Side-chain swaps in an antibody against a putative DsbC

A glutamate on one helix of the target stands out, because it draws a positive side chain from each chain of the starting antibody. The target is a putative thiol:disulfide interchange protein DsbC from Thermomonosporaceae, possibly a single domain of it, and the binder is an antibody Fv. Every structure and every effect on binding here is a computer prediction, not a measurement.

Target sequence: MAELRFDELPLDLAFTETHGDGRRKVAVFGDPADPFTRELFRDILPKAGDVTVHTIPLPLETYPDADRLTRLVWGAPDRAAAWARLMAEGVEPANPPDAHAPIARLRLAAEELGVDATPTLVFPDGTMIAGALPAGELERRLAAQ

Starting antibody: VH: EVQLVESGGGLVQPGGSLRLSCAASGFPLSIYAMHWVRQAPGKGLEWVGLINIRLGRTIYDPKFQDRATISADNSKNTAYLQMNSLRAEDTAVYYCARILTWKGHYWGQGTLVTVSS VL: DIQMTQSPSSLSASVGDRVTITCRASRDIDYALNWYQQKPGKAPKVLIYYADKLAEGVPSRFSGSGSGTDYTLTISSLQPEDFATYYCLQTYNKPYTFGQGTKVEIK

Predicted complex (target, then binder):
Amino acid sequence: MAELRFDELPLDLAFTETHGDGRRKVAVFGDPADPFTRELFRDILPKAGDVTVHTIPLPLETYPDADRLTRLVWGAPDRAAAWARLMAEGVEPANPPDAHAPIARLRLAAEELGVDATPTLVFPDGTMIAGALPAGELERRLAAQ
Amino acid sequence: EVQLVESGGGLVQPGGSLRLSCAASGFPLSIYAMHWVRQAPGKGLEWVGLINIRLGRTIYDPKFQDRATISADNSKNTAYLQMNSLRAEDTAVYYCARILTWKGHYWGQGTLVTVSS
Amino acid sequence: DIQMTQSPSSLSASVGDRVTITCRASRDIDYALNWYQQKPGKAPKVLIYYADKLAEGVPSRFSGSGSGTDYTLTISSLQPEDFATYYCLQTYNKPYTFGQGTKVEIK
């Protein structure tokens, strides 16, 4: 069976946050306005140890603020920090929204990988899971690495 | 290594039908969309359509929608293009391709379909 | 449908020349444009994706630029292996549409 390779994800569209020594990895397609994406980043991922999280924004048309919030994060000097604060505290970046943020590319990349829901987690073994995983399930998936 | 291999081309009479295959290796069709593109002799490239199995989605250029069916068999990692009611202007090399907005682009070498009496 | 107008349709150039090929989209495609090279009897090969990103293994003499509706492929110093037909493809909206091609011939 052909397998998804982690390095064939659109990681040039990602920003990263490292927890612990960061030796394990997961990619997350997340909508900045989606409550389930916020739950994942606020309540679940901070409890994970030793993981690098590659976050790929996916502004869904479902959420009217998704485009604007994505542009705010994209324009921030430290995108991962801006994202984390937005997820945890609801604090919007103070910088202007980036008019050149690659919204179309983000949406197309997700579509081209068959991602139409947020959050969607992608693991190095090619597993793709929609939804905010409970912390125990997340750790099981990371431990398989 | 990613490879795409088309097959099933050949000579067919006008009004006939043909089913082309695209065998993919090195990546799963269950995740990545597969595109069909054609090129008539001496002409430019023309997008026919795509299948995305994960999304359950097949999208066609309207020019082909009533004559083409794109399908896939996940167990064989193979996509198909069925063309019906073939006409002389359908004579072309047919390619399958993985077309993305980032890296990882791959094309097969093509299979020739000739529609002639 | 988004129409892609590619120019010129053909050009003659010498080894070492700088070559520029343009594509204009009928509306804003927000960088969702790929450039392909095709040699006779061969499948297209991607050179540039997302307007200006160099595909793996493609020589640095190839570059892409542009925004909005206007995009350019540049070959900074033409080599013998670069005589081919070049196509742009917009991937912003379905149906995807190619430019009509630019044939680059030896002078």

HC and LC mark the antibody's heavy and light chains, each numbered sequentially, and residues without a chain label are the target's. That glutamate is E111, which forms salt bridges with HC R57 and LC K94. Around it lie R105, L108, E112 and L113, while the target's N-terminal stretch adds L4, D7 and E8. Each design is made from the best design so far and compared with it.

Is the antibody a weaker or stronger binder with HC Y32→N? Much weaker, by prediction. In CDR-H1, the tyrosine rests against L4 and L113 and hydrogen bonds to the backbone of E8. With asparagine, no reliable bound structure emerges. A short polar side chain probably cannot cover those leucines as a ring does.

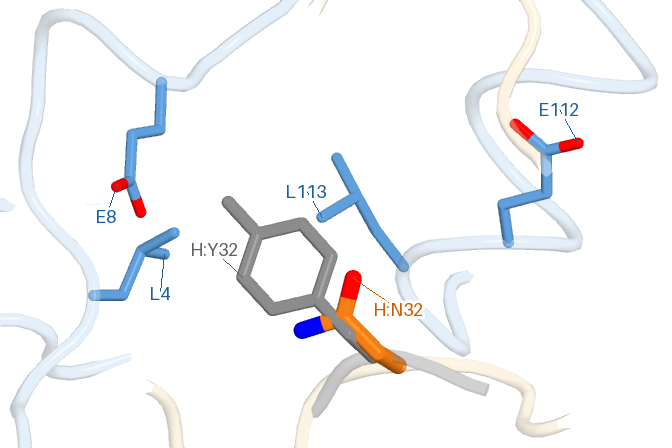
HC Y32→N near L4, E8 and L113, with the old side chain gray, the new one orange and target residues blue. In every panel, a dashed line is a polar contact in that particular model; a bond that most other predictions lack is treated as absent in the text.

Does HC A33→K/N52→R/L55→H bind more tightly or more loosely? Far more loosely, the prediction says. Beforehand, HC A33 grazes E112, while in CDR-H2, HC N52 hydrogen bonds to the backbone of E111 and HC L55 lies against G114 and D116. The variant cannot be placed with confidence. Added positive charge might seem to suit this acidic patch, but the larger side chains may crowd it, and no single swap can be blamed.

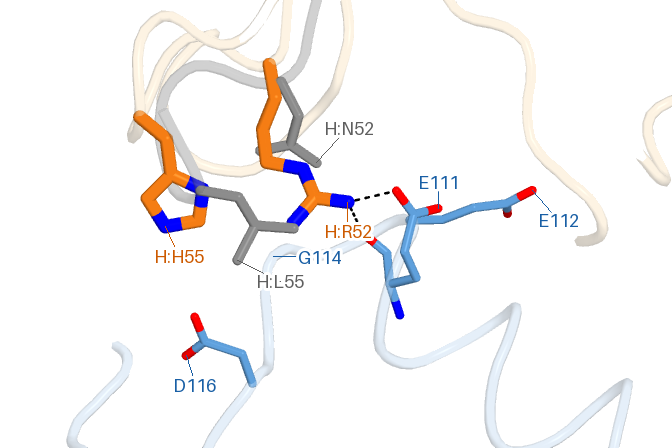
HC N52→R/L55→H beside E111, E112, G114 and D116.

Where does HC N52→D/LC K94→R belong: stronger, weaker or unchanged? It is computed to be a much weaker binder. Both original residues engage E111, the asparagine at its backbone and the CDR-L3 lysine at its charged tip. The new complex is too uncertain to read, though an aspartate close to E111 and E112 would plausibly be repelled.

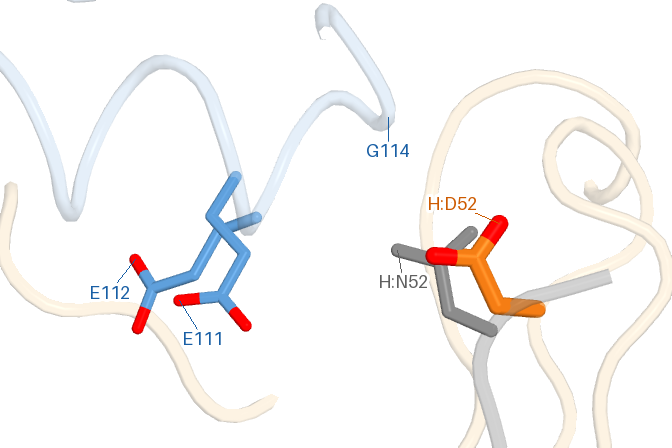
HC N52→D next to E111, E112 and G114.

What should we anticipate from HC L100→T/K103→D? A decline in predicted binding. In CDR-H3, the leucine leans on E112 and the lysine hydrogen bonds to the backbone of D7, but neither replacement keeps a lasting contact. HC I31 gains contact with G126, while HC R57 loses its salt bridge to E111. Threonine may be too short, and aspartate ill suited to an acidic neighbor. The starting antibody remains the best design so far.

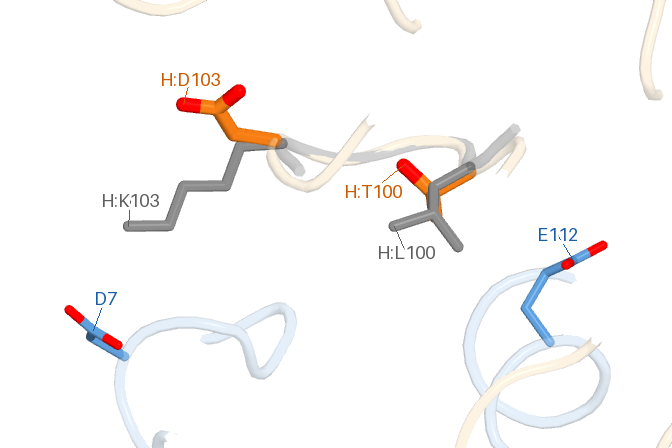
HC L100→T/K103→D with D7 and E112.

How does HC N52→I affect binding? Positively, according to the prediction, and the swap is carried forward. The hydrogen bond to the backbone of E111 disappears, and isoleucine only brushes E111 and G114. These contacts do not explain the gain, but they suggest that the bond is dispensable.

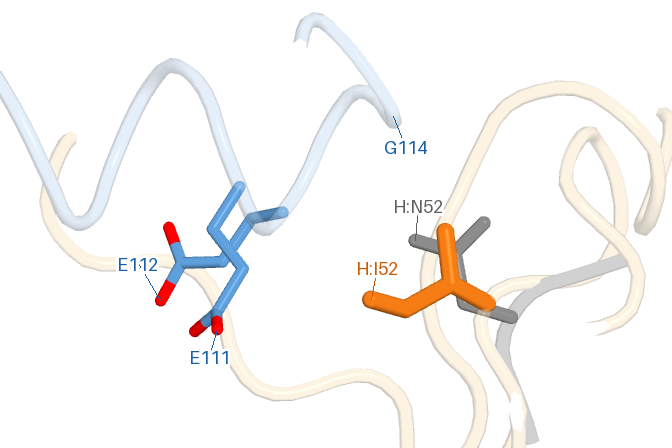
HC N52→I alongside E111, E112 and G114.

How does LC Y50→P compare in affinity with the best design so far? It is a close match in the prediction, so tyrosine stays. Either residue sits against R105 from CDR-L2, which suggests that this contact does not need an aromatic ring.

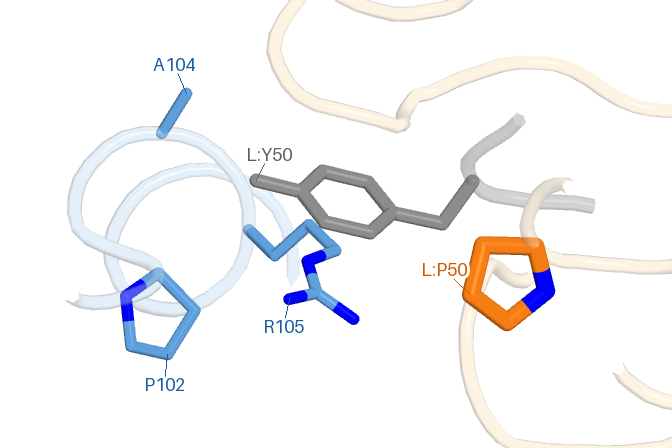
LC Y50→P near P102, A104 and R105.

Weaker or stronger with HC P28→A? Stronger, as modelled, and alanine is kept. The CDR-H1 proline presses on A2 and E3, whereas alanine only skims them. Lighter contact does not account for the gain, although removing proline's rigid ring may let the loop settle differently.

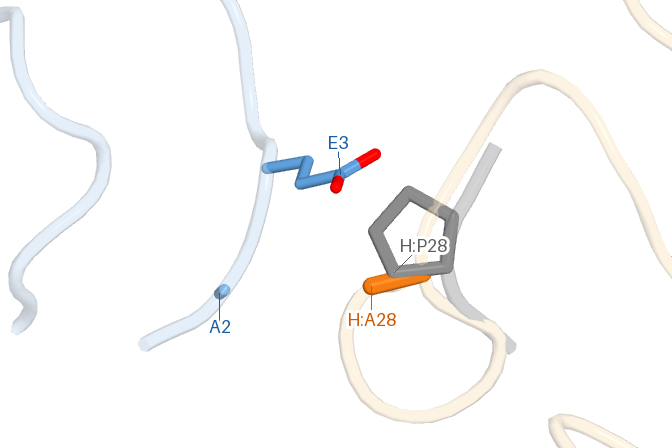
HC P28→A beside A2 and E3.

Does HC Y32→K/I52→Y tighten or loosen the hold on the target? It is predicted to loosen it greatly, and both swaps are dropped. At this stage HC Y32 hydrogen bonds to E8 and covers L113; lysine makes a salt bridge with E8 but leaves L113. Tyrosine at HC 52 turns a glancing touch into packing and a hydrogen bond with E111. These attractive polar contacts may fail to repay the loss of a ring over leucine, though the swaps are not tested separately.

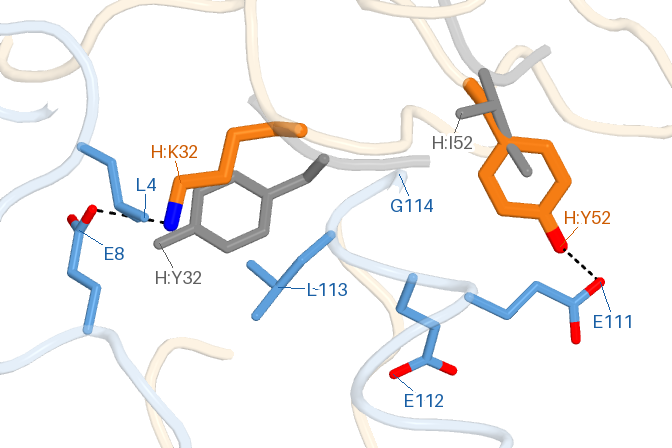
HC Y32→K/I52→Y among L4, E8, E111 and L113.

Is HC I31→Q/HC A33→I/LC Y96→M a stronger binder, a weaker one or no different? A far weaker one, by computation, so it is set aside. HC I31 contacts E3 and L4; glutamine keeps L4 and hydrogen bonds to the backbones of L4 and G126. Isoleucine at HC 33 preserves alanine's packing and backbone hydrogen bond with E112. In CDR-L3, methionine gives up the tyrosine's faint contact with L108, E111 and E112. Elsewhere, HC A28 meets E3 and HC Y32 meets L4. The contacts leave so large a decline unexplained.

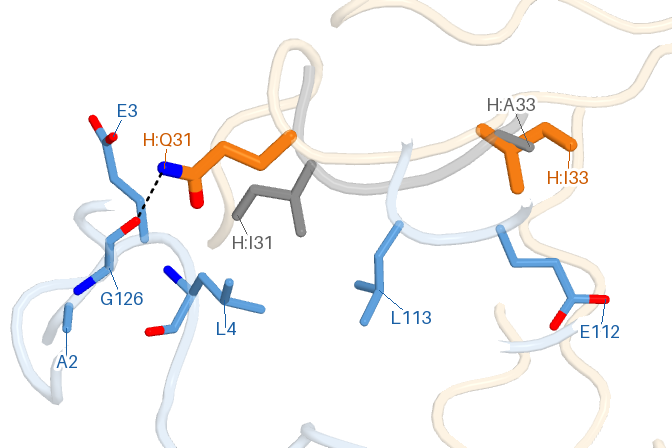
HC I31→Q/A33→I with E3, L4, E112 and G126.

What would you expect from HC I31→S/Y32→F? A large improvement in predicted binding, and both swaps are carried forward. Serine keeps contact with L4 but lets go of E3. Phenylalanine, lacking the hydroxyl, loses tyrosine's hydrogen bond to E8 and nestles against L4, E8 and L113. E8 now forms a salt bridge with HC R98, and HC A28 settles onto A2 and E3, although HC R54 loses its hydrogen bond to the backbone of G114. A smaller neighbor and a nonpolar ring may together seat the loop better and free E8 for the arginine.

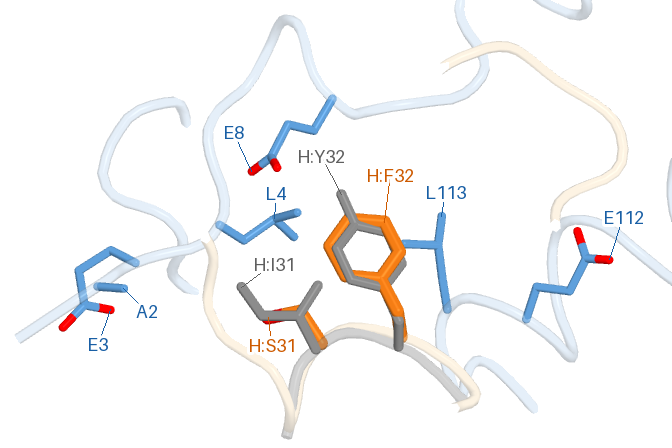
HC I31→S/Y32→F near E3, L4, E8 and L113.

What is the impact of HC T101→S? Negligible in the prediction, so threonine stays. This CDR-H3 threonine fits against R105, L108, A109 and E112 and hydrogen bonds to R105. Serine keeps only the L108 packing and bonds to E112 instead, while LC Y50 gains a hydrogen bond to the backbone of R105. Both versions use their own backbone to bond to R105 and E112, which may be why the swap is tolerated.

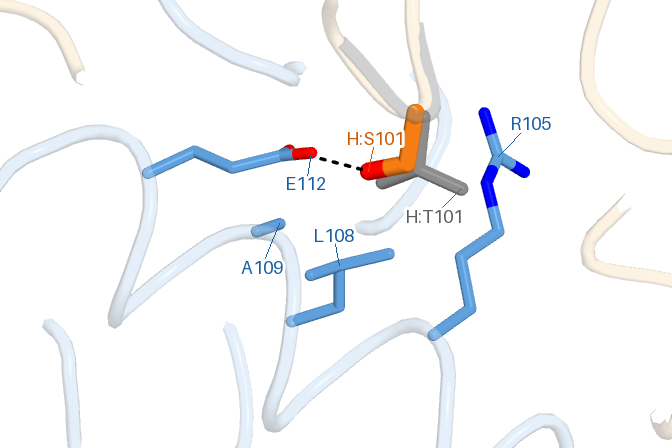
HC T101→S beside R105, L108, A109 and E112.

How does LC K94→R measure up to the best design so far? Its predicted affinity falls short, and lysine stays. Both side chains form the salt bridge with E111. LC Y96 gains a hydrogen bond to E112, but HC A28 comes away from A2 and E3, and HC T101 from A109. The bulkier arginine may shift the antibody at the expense of packing elsewhere.

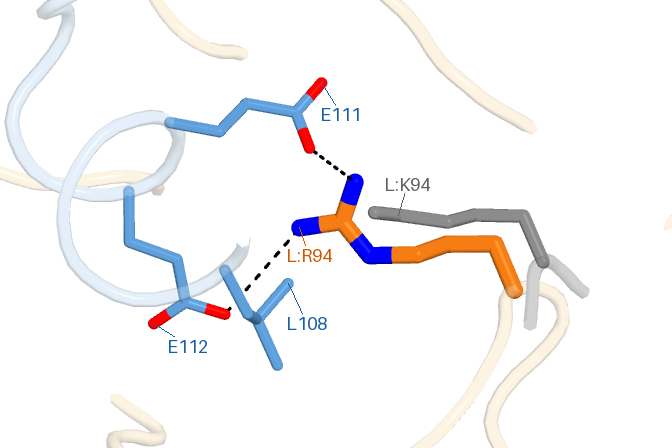
LC K94→R next to L108, E111 and E112.

Is binding weaker or stronger with HC G26→E/F32→S/A33→Y? Much weaker, as computed, so none is kept. In CDR-H1, the glycine backbone hydrogen bonds to R5, phenylalanine covers L4, E8 and L113, and alanine lies against E112. The variant yields no trustworthy complex. Loss of the ring fits the earlier declines with asparagine and lysine at HC 32, but the other swaps may contribute.

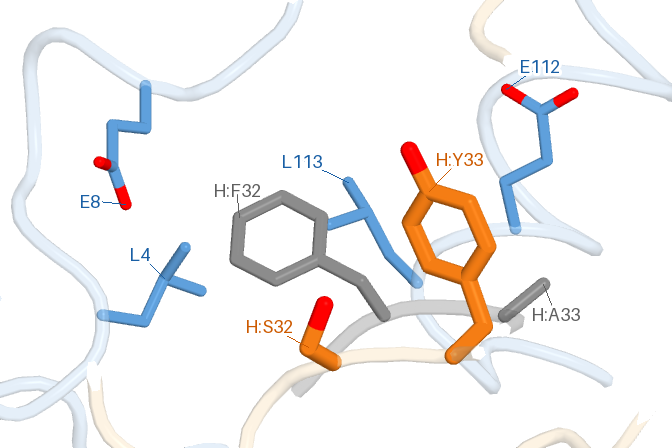
HC F32→S/A33→Y among L4, E8, E112 and L113.

Would HC T101→M/LC Y50→W hold the target more tightly or more loosely? More loosely, by prediction, and the pair is dropped. Tryptophan meets R105 as tyrosine does. Methionine retains only L108, losing threonine's hydrogen bonds and wider packing. HC L100 leaves E112, and HC A28 trades its packing for a backbone hydrogen bond with A2, while HC R54 bonds to the backbone of L113. The disrupted network at HC 101 is a plausible cause, though tryptophan cannot be cleared.

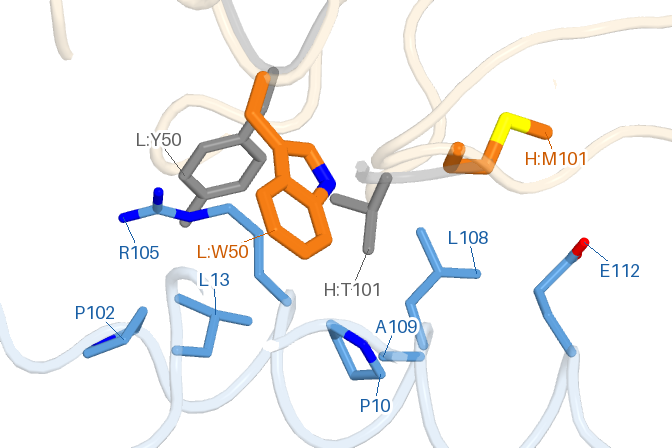
HC T101→M/LC Y50→W with R105, L108, A109 and E112.

Which describes HC A33→V/HC R57→K/LC A32→M: stronger, weaker or no change? It is a stronger binder in the prediction, and all are kept. Valine preserves the packing and backbone hydrogen bond with E112, and lysine preserves the salt bridge with E111. In CDR-L1, methionine reaches A104 and L108, where alanine makes no lasting contact. LC K53 also no longer sits near the like charge of R105. New hydrophobic contact and less repulsion could both help, but the credit belongs to the set.

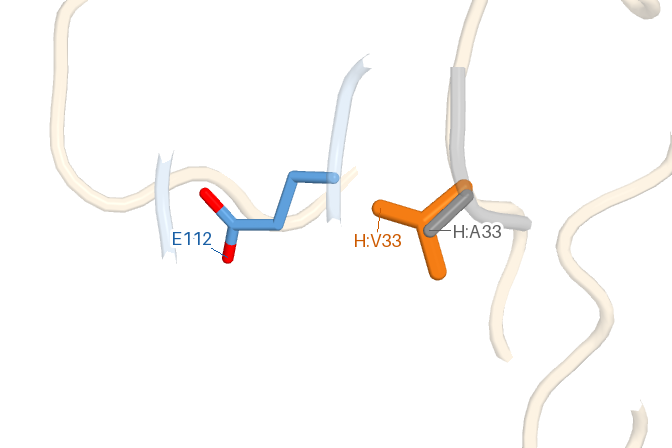
HC A33→V beside E112.

This last design is the best overall, with a confidently modelled interface and far better predicted binding than the start. It carries HC P28→A/I31→S/Y32→F/A33→V/N52→I/R57→K and LC A32→M.

Final antibody: VH: EVQLVESGGGLVQPGGSLRLSCAASGFALSSFVMHWVRQAPGKGLEWVGLIIIRLGKTIYDPKFQDRATISADNSKNTAYLQMNSLRAEDTAVYYCARILTWKGHYWGQGTLVTVSS VL: DIQMTQSPSSLSASVGDRVTITCRASRDIDYMLNWYQQKPGKAPKVLIYYADKLAEGVPSRFSGSGSGTDYTLTISSLQPEDFATYYCLQTYNKPYTFGQGTKVEIK

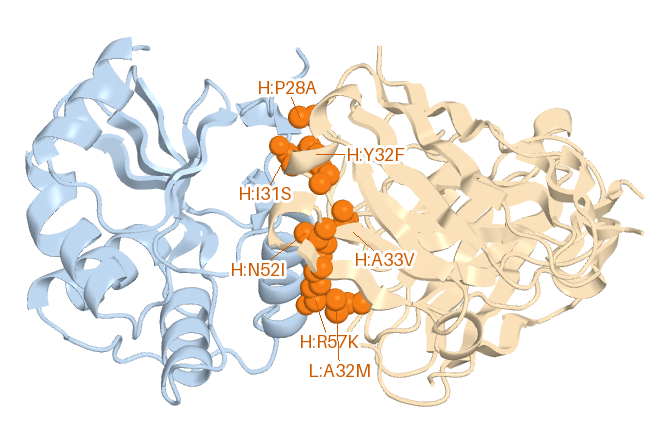
The whole final complex, with the target pale blue, the antibody pale orange and the side chains that differ from the start as orange spheres.

What does this target want from a binder? The predictions favor hydrophobic cover for its leucines and positive partners for its glutamates. In CDR-H1, that means phenylalanine at HC 32 over L4 and L113, small residues at HC 28 and HC 31, and compact alanine or valine at HC 33 against E112. In CDR-H3, threonine or serine at HC 101 keeps the hydrogen bonds to R105 and E112, flanked by HC L100 and by HC W102, which is never swapped but spans L9, P10, A109, E112 and L113. Isoleucine is favored at HC 52, and methionine at LC 32 comes with a gain. Lysines at HC 57 and LC 94 pair with E111, and HC R98 pairs with E8.

The predictions disfavor asparagine at HC 32 and arginine at LC 94. Less certainly, since these come in combinations, they also disfavor lysine or serine at HC 32, large side chains at HC 33 or HC 101, and aspartate at HC 52 or HC 103, where the target is already acidic.